# Fitting a helical minibinder to an oyster cystatin

Our starting design is an 84-residue minibinder that lays three helices against a cystatin domain-containing protein from the oyster Crassostrea.

Target sequence: MFRQQEQKPQEPIRCGGLSDAKKADCETQAVIEEVRGDVENKLEKKLDSYDAVSYKTQIVAGTNYFVKVNAGDEYIHLRIFAPLPCSGNPKELAALQRGKAAEDEITYFE

Starting design: SLEEDERVARIMAETVDHMMKAEYLSERTLREILEPLRNYLRRKGFSDSDAEELLDLVYDIWMEEREGYEEELRRAVRRIRARQ

Folding the sequences together gives this model.
Amino acid sequence: MFRQQEQKPQEPIRCGGLSDAKKADCETQAVIEEVRGDVENKLEKKLDSYDAVSYKTQIVAGTNYFVKVNAGDEYIHLRIFAPLPCSGNPKELAALQRGKAAEDEITYFE
Amino acid sequence: SLEEDERVARIMAETVDHMMKAEYLSERTLREILEPLRNYLRRKGFSDSDAEELLDLVYDIWMEEREGYEEELRRAVRRIRARQ
């Protein structure tokens, strides 16, 4: 099925393989809007403020977006899984951290 | 159809695009990326052997860091379809 890559030199993959932090843009905002309903359900409130600030990505069998979001009275960090297009599946909210400060670094979380 | 074949090639190219973003992919992650693509190809009417041939091409493109692969993939899809 798959050929093993015996010839390509490989270094061990580091745990946490997150990208450097990047400034959020309109694409980032669109990504978090896809999961706003799930976020509001977990927080048990409607969010008047819901603005992406920065993000990191992790390449898996899709993309994990780790997004710092200004939710008004607190910052939250979201992990959003974006499946590969061939899967046909929508993005999903995989994890959420609340009670964050604006200066808290995005780190890997489950 | 020609339109469907181009869409298949685009999906395959997008999978390669994704794989190219990582400096290293473990065997487990490669399998996890390519399995959904196999399922997609099977749903589009490719036999097991033809789907495997296309997956091998995706793998080779990634491993060899080839460029211009969407056109290469389009040609492969058309060639395999023509022999079915």

On the binder's first helix, His18 nestles among target Ile59, Gly62 and Leu84. Binder Ile11, along with Leu37 and Tyr40 of the second helix, gathers around target Cys86, which sits in a short helix. The binder's third helix meets the target's N-terminal tail.

Every structure and outcome here comes from computational prediction of the interface, and none is measured. Each trial applies a mutation to the current lead, the best design so far, and is judged against it.

## The target's short helix and its Ile59 loop

Q: If the L37W variant were made, would it lose grip on the target?

A: Yes, its predicted grip loosens sharply. Binder Leu37, on the second helix, rests against target Cys86, and with tryptophan there the binder cannot be placed reliably at all. The likely reading is that a space suited to leucine has no room for a rigid double ring.

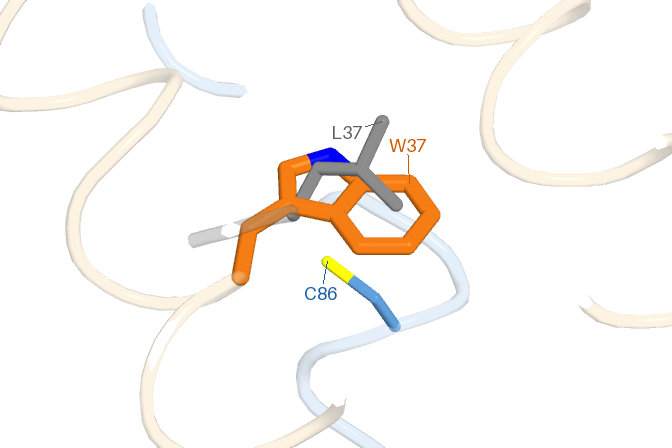
L37W beside target Cys86, with the old side chain in gray, the new one in orange and the target in blue. Throughout, dashed lines are the polar contacts of just the one model drawn; some don't hold up in repeat predictions, and the text doesn't count them.

Q: Does E14L compromise binding relative to the current lead?

A: No, predicted binding improves, and E14L is carried forward. On the binder's first helix, Glu14 only grazes target Pro85, whereas Leu14 settles against it. Proline's ring offers a nonpolar surface, which plausibly suits leucine better than a charged carboxylate. The gain comes even though binder Glu52 loses touch with target Met1.

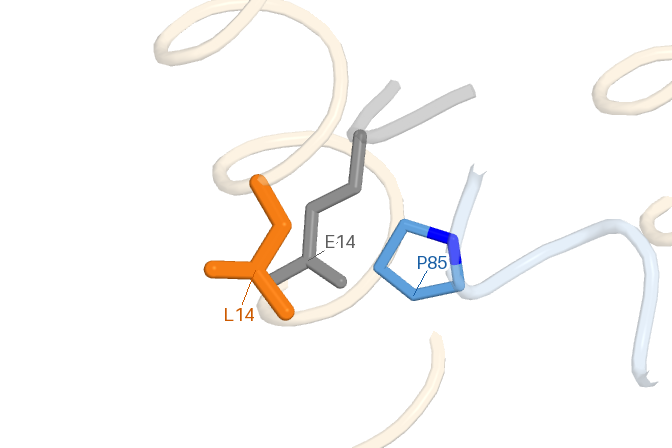
E14L beside target Pro85.

Q: Does H18Y improve binding, or is it a liability?

A: It is predicted to be a severe liability. Besides fitting among target Ile59, Gly62 and Leu84, binder His18 hydrogen-bonds to the backbone of target Val60 and Gly62. With tyrosine, no trustworthy arrangement emerges. Histidine carries two nitrogens in a compact ring, and a longer side chain with one hydroxyl probably cannot reproduce that geometry.

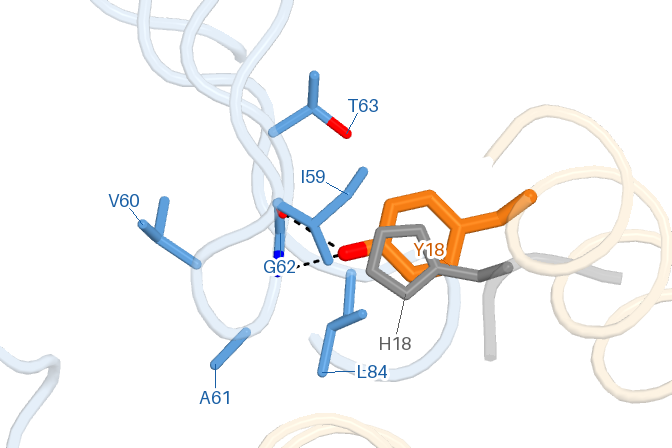
H18Y with target Ile59 through Thr63 and Leu84.

Q: Would an L25H variant lose its hold on the target?

A: Yes, its modelled hold loosens. Leu25, in the loop after the binder's first helix, brushes target Ile59, while histidine instead makes a backbone hydrogen bond with target Gln5. Binder Leu30 and Trp62 also reach that glutamine, and binder Pro36 meets target Leu84. However, binder His18 and Arg43 lose their hydrogen bonds to the backbone of target Gly62 and Cys86, respectively, which may outweigh the gains.

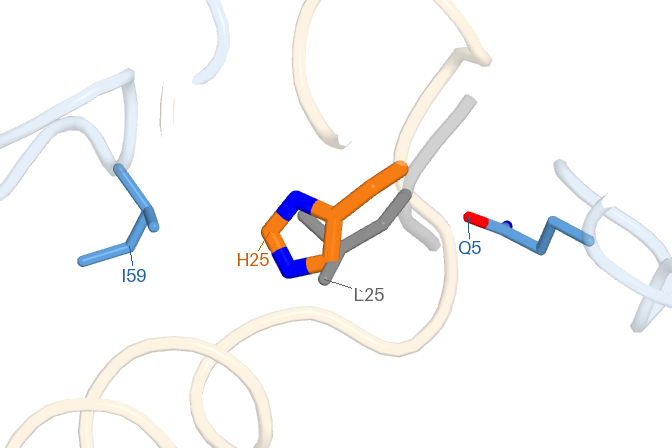
L25H with target Gln5 and Ile59, the old binder laid onto the new pose.

## The rim of the interface and the Pro85 patch

Q: Does E35D weaken binding compared with the current lead?

A: Yes, predicted binding is weaker. Neither glutamate nor aspartate at this spot on the binder's second helix keeps a steady contact with the target, yet the binder shifts. The contacts do not explain the result, though aspartate's poorer fit to helices could contribute.

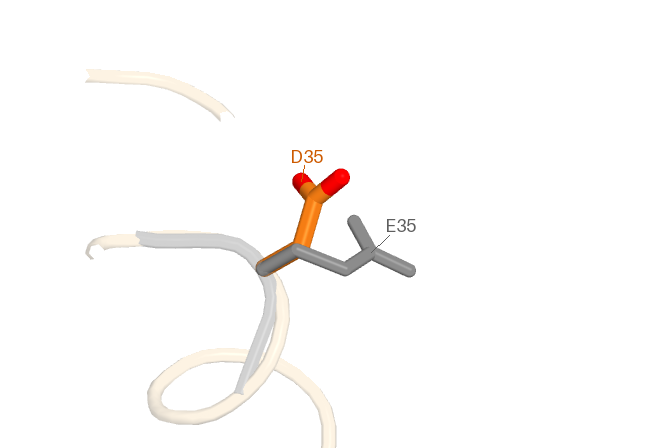
E35D in overlaid binders, with no target residue near enough to draw.

Q: Is K21F a help to binding or a hindrance?

A: It is a major hindrance in the prediction. Binder Lys21, on the first helix, lies against target Ile59, and so does phenylalanine, so that contact leaves the loss unexplained. A nonpolar neighbor on the target is no guarantee that an aromatic ring will help.

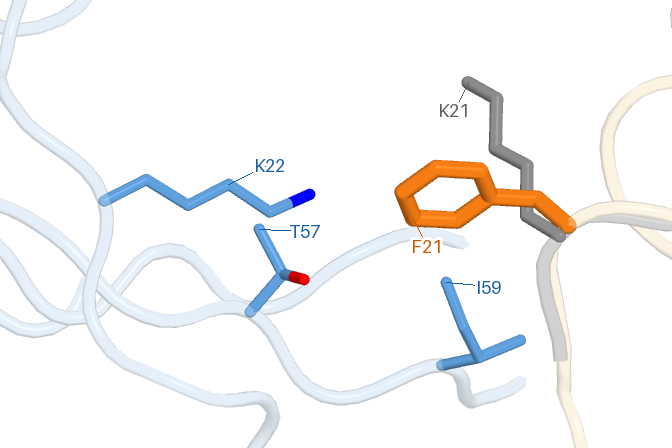
K21F in overlaid binders, with target Lys22, Thr57 and Ile59.

Q: If we made L14R, would the binder's grip slacken?

A: Yes, the computed grip slackens greatly. Binder Leu14 sits snugly on target Pro85, but arginine scarcely reaches it, and the binder moves. Both charges have now fared worse than leucine here, which suggests that this patch prefers a nonpolar partner.

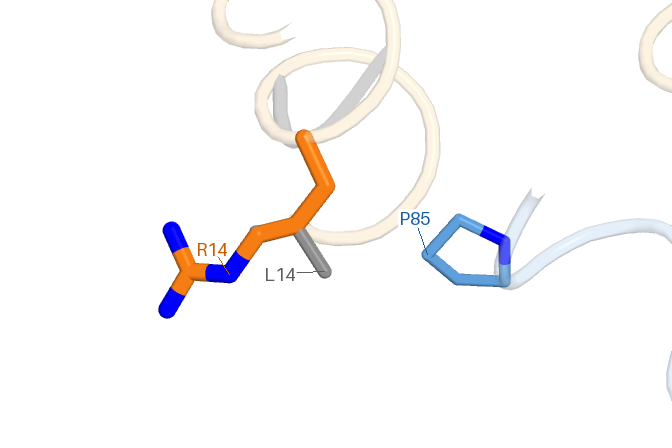
L14R in overlaid binders, beside target Pro85.

## The binder's loop and the neighboring second helix

Q: Does L25Q compromise binding?

A: Yes, it is predicted to. Glutamine in the binder's loop skims target Ile59 much as leucine does, and binder Glu52 gains contact with target Met1, including a hydrogen bond to its backbone. Nothing in these contacts accounts for the decline.

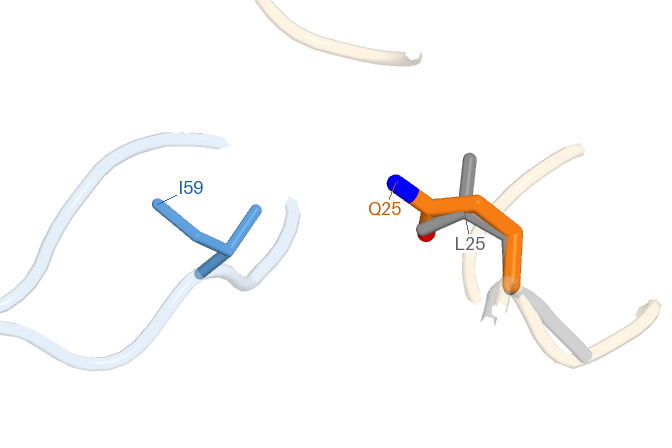
L25Q in overlaid binders, beside target Ile59.

Q: Does I33Q strengthen binding or undermine it?

A: It badly undermines predicted binding. Ile33, on the binder's second helix, presses against target Ala61 and Leu84, and the glutamine variant finds no dependable placement. An amide between those nonpolar side chains would probably shed water without gaining hydrogen bonds in return.

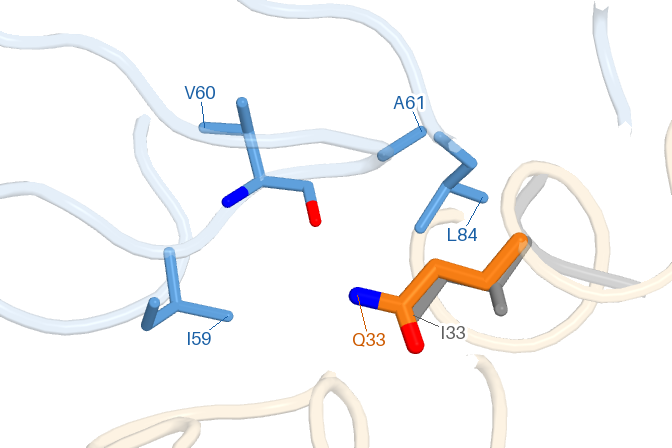
I33Q laid onto the earlier design's pose, with target Ile59, Val60, Ala61 and Leu84.

Q: Would L25K cost the binder some of its grip?

A: Yes, the expected grip is far looser. The light touch of binder Leu25 on target Ile59 gives way to a backbone hydrogen bond with target Gln10, and the binder repositions. The new lysine also lies near target Lys8, so repulsion between like charges may add to the cost of losing leucine.

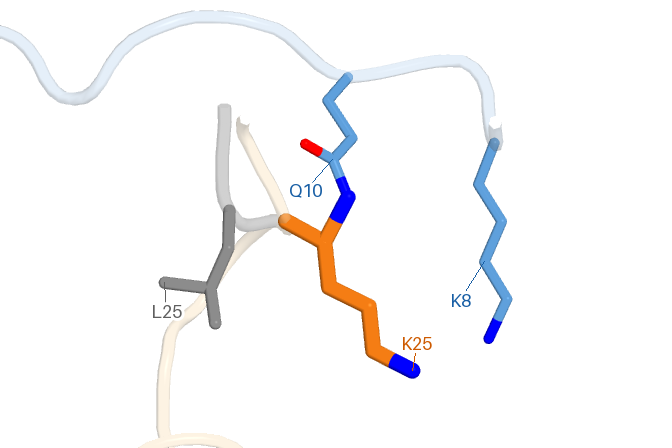
L25K in overlaid binders, with target Lys8 and Gln10.

Q: Does L25V set binding back relative to the current lead?

A: Yes, modelled binding declines. Valine grazes target Gln5 in place of target Ile59, and binder Tyr59 gains a hydrogen bond to the backbone of target Glu6. Since valine falls short along with histidine, glutamine and lysine, being nonpolar seems insufficient. Leucine's particular shape may help set the conformation of the binder's loop.

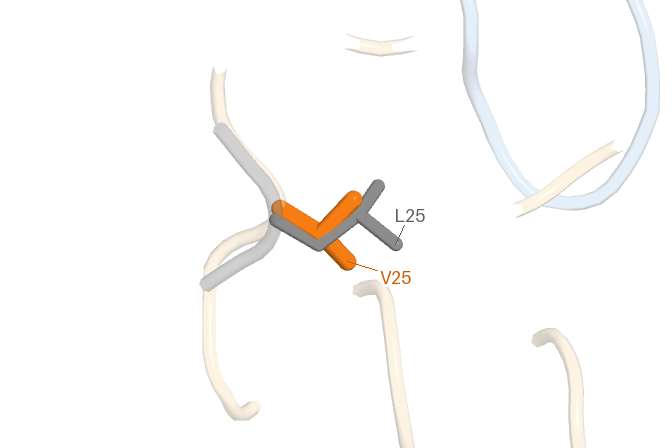
L25V in overlaid binders, with no target residue close enough to show.

## The surface around target Cys86

Q: Does I11L improve binding, or is it a liability?

A: It is a predicted liability. Ile11, on the binder's first helix, contacts target Cys86, while leucine contacts both that residue and target Pro85. Binder Leu25 and Trp62 also pick up contacts with target Gln5. These additions do not explain the loss, and they show that a design can touch more of the target yet fare worse.

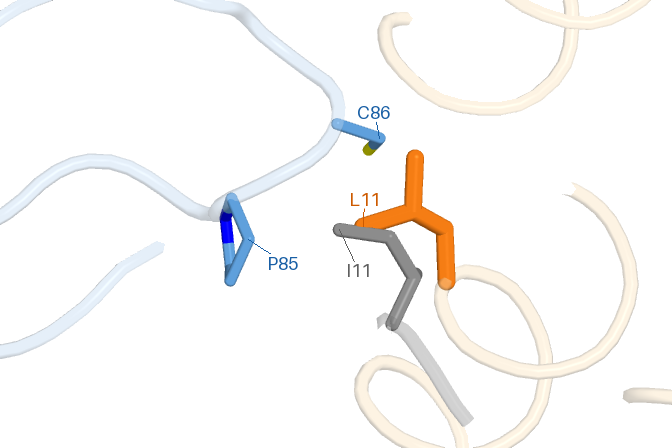
I11L with target Pro85 and Cys86.

Q: If the I11A variant were made, would it hold less tightly?

A: Yes, its computed hold loosens. Alanine hardly reaches target Cys86, where binder Ile11 makes firm contact, and the binder shifts. Taken with the leucine trial, this suggests that both the size and the branching of isoleucine matter.

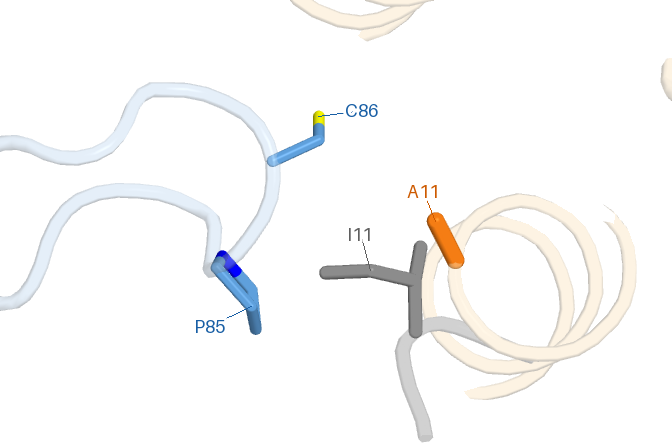
I11A with target Pro85 and Cys86.

Q: Does Y40F compromise binding?

A: No, its predicted binding roughly matches the current lead, which keeps tyrosine. Either ring, projecting from the binder's second helix, lies against target Cys86. The ring therefore appears to supply the contact, with little help from the hydroxyl.

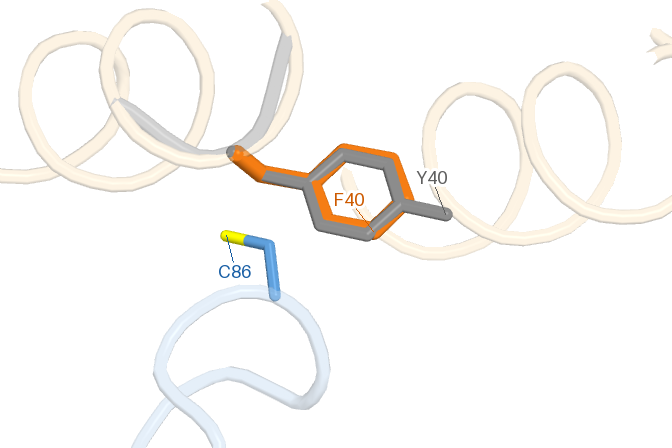
Y40F in overlaid binders, beside target Cys86.

Q: Is P36L an asset to binding or a liability?

A: It is a predicted asset, and it joins E14L in the current lead. Pro36, on the binder's second helix, lightly touches target Cys86 and Ser87, while leucine lightly touches target Ala61, Leu84 and Cys86. Elsewhere, binder Glu23 gains a salt bridge with target Arg14, and binder Glu52 returns to target Met1. Leucine's own contacts are slight, so the benefit may come partly from a more regular helix, since proline lacks the backbone NH that helices use for hydrogen bonding.

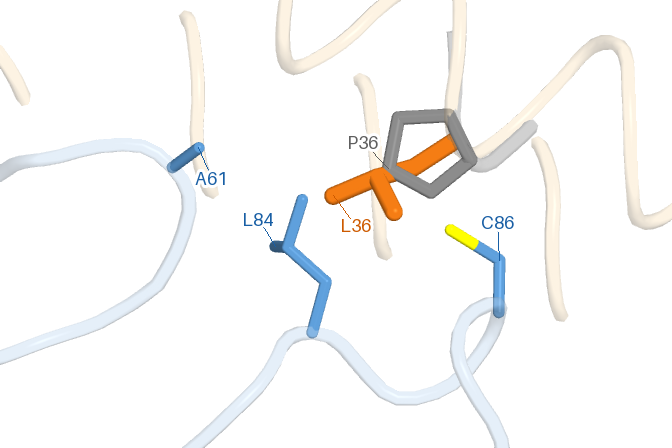
P36L in overlaid binders, with target Ala61, Leu84 and Cys86.

## The target's N-terminal tail

Q: Would a Y59S variant lose grip on the target?

A: No, its predicted grip stays about the same, and the mutation is not kept. In the current lead, Tyr59 on the third helix leans on target Phe2 and hydrogen-bonds to the backbone of target Glu6. Serine makes no lasting contact, and the bridge from binder Glu23 to target Arg14 disappears. Possibly in compensation, binder Asp56 forms a salt bridge with target Arg3, and binder Leu25 and Trp62 engage target Gln7.

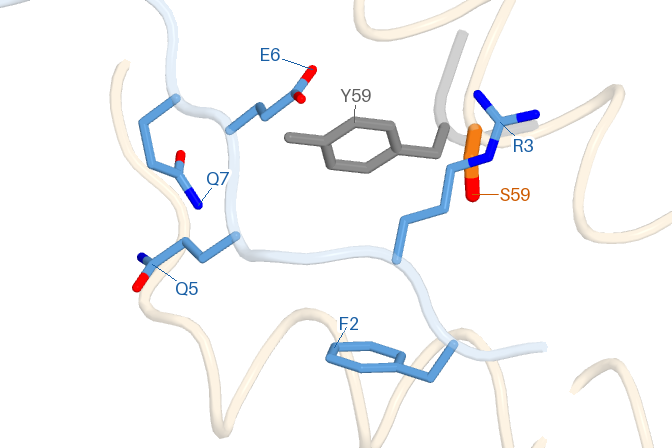
Y59S with target Phe2, Arg3, Gln5, Glu6 and Gln7.

Q: Does E52D compromise binding relative to the current lead?

A: No, modelled binding is about level, so glutamate stays. Glu52, on the binder's third helix, rests on target Met1, which the shorter aspartate only just reaches. The salt bridge from binder Glu23 to target Arg14 is again lost, suggesting that neither contact is decisive.

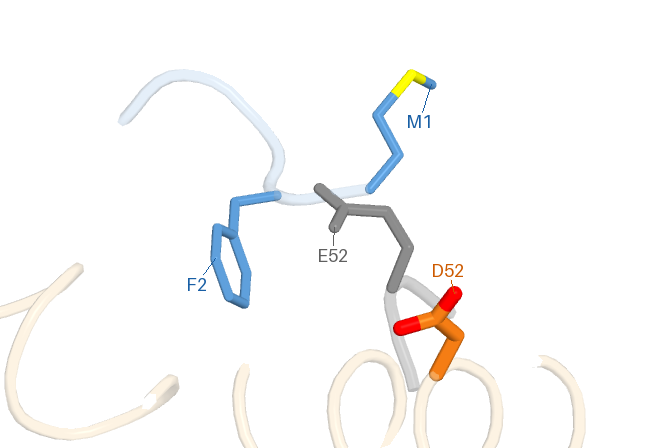
E52D with target Met1 and Phe2.

## The whole interface

The best design overall is E14L+P36L. It is predicted to bind far better than the starting design, and its interface is modelled with confidence.

Final design: SLEEDERVARIMALTVDHMMKAEYLSERTLREILELLRNYLRRKGFSDSDAEELLDLVYDIWMEEREGYEEELRRAVRRIRARQ

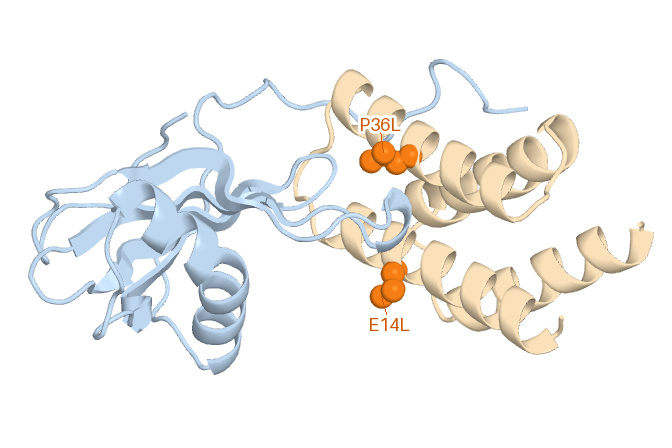
The final complex, with the target in pale blue, the binder in pale orange and the E14L+P36L side chains as orange spheres.

So what does this target want from a binder? The predictions favor a closely fitted, mostly nonpolar surface against its Ile59 loop and its stretch from Leu84 to Cys86. On the binder, that means histidine at 18 for hydrogen bonds to the target backbone, isoleucine at 33 against target Ala61 and Leu84, and leucine at 14 on target Pro85. Around target Cys86, they favor binder Ile11 and Leu37, leucine over proline at 36, and either tyrosine or phenylalanine at 40.

They also favor keeping binder Lys21, Leu25 and Glu35, although direct contacts say little about why. Binder positions 52 and 59, facing the target's tail, tolerate the mutations tried. What the predictions discourage in the binder is a bulkier ring at 18 or an aromatic one at 21 or 37, charge at 14, a polar amide at 33, and positive charge in the loop near target Lys8.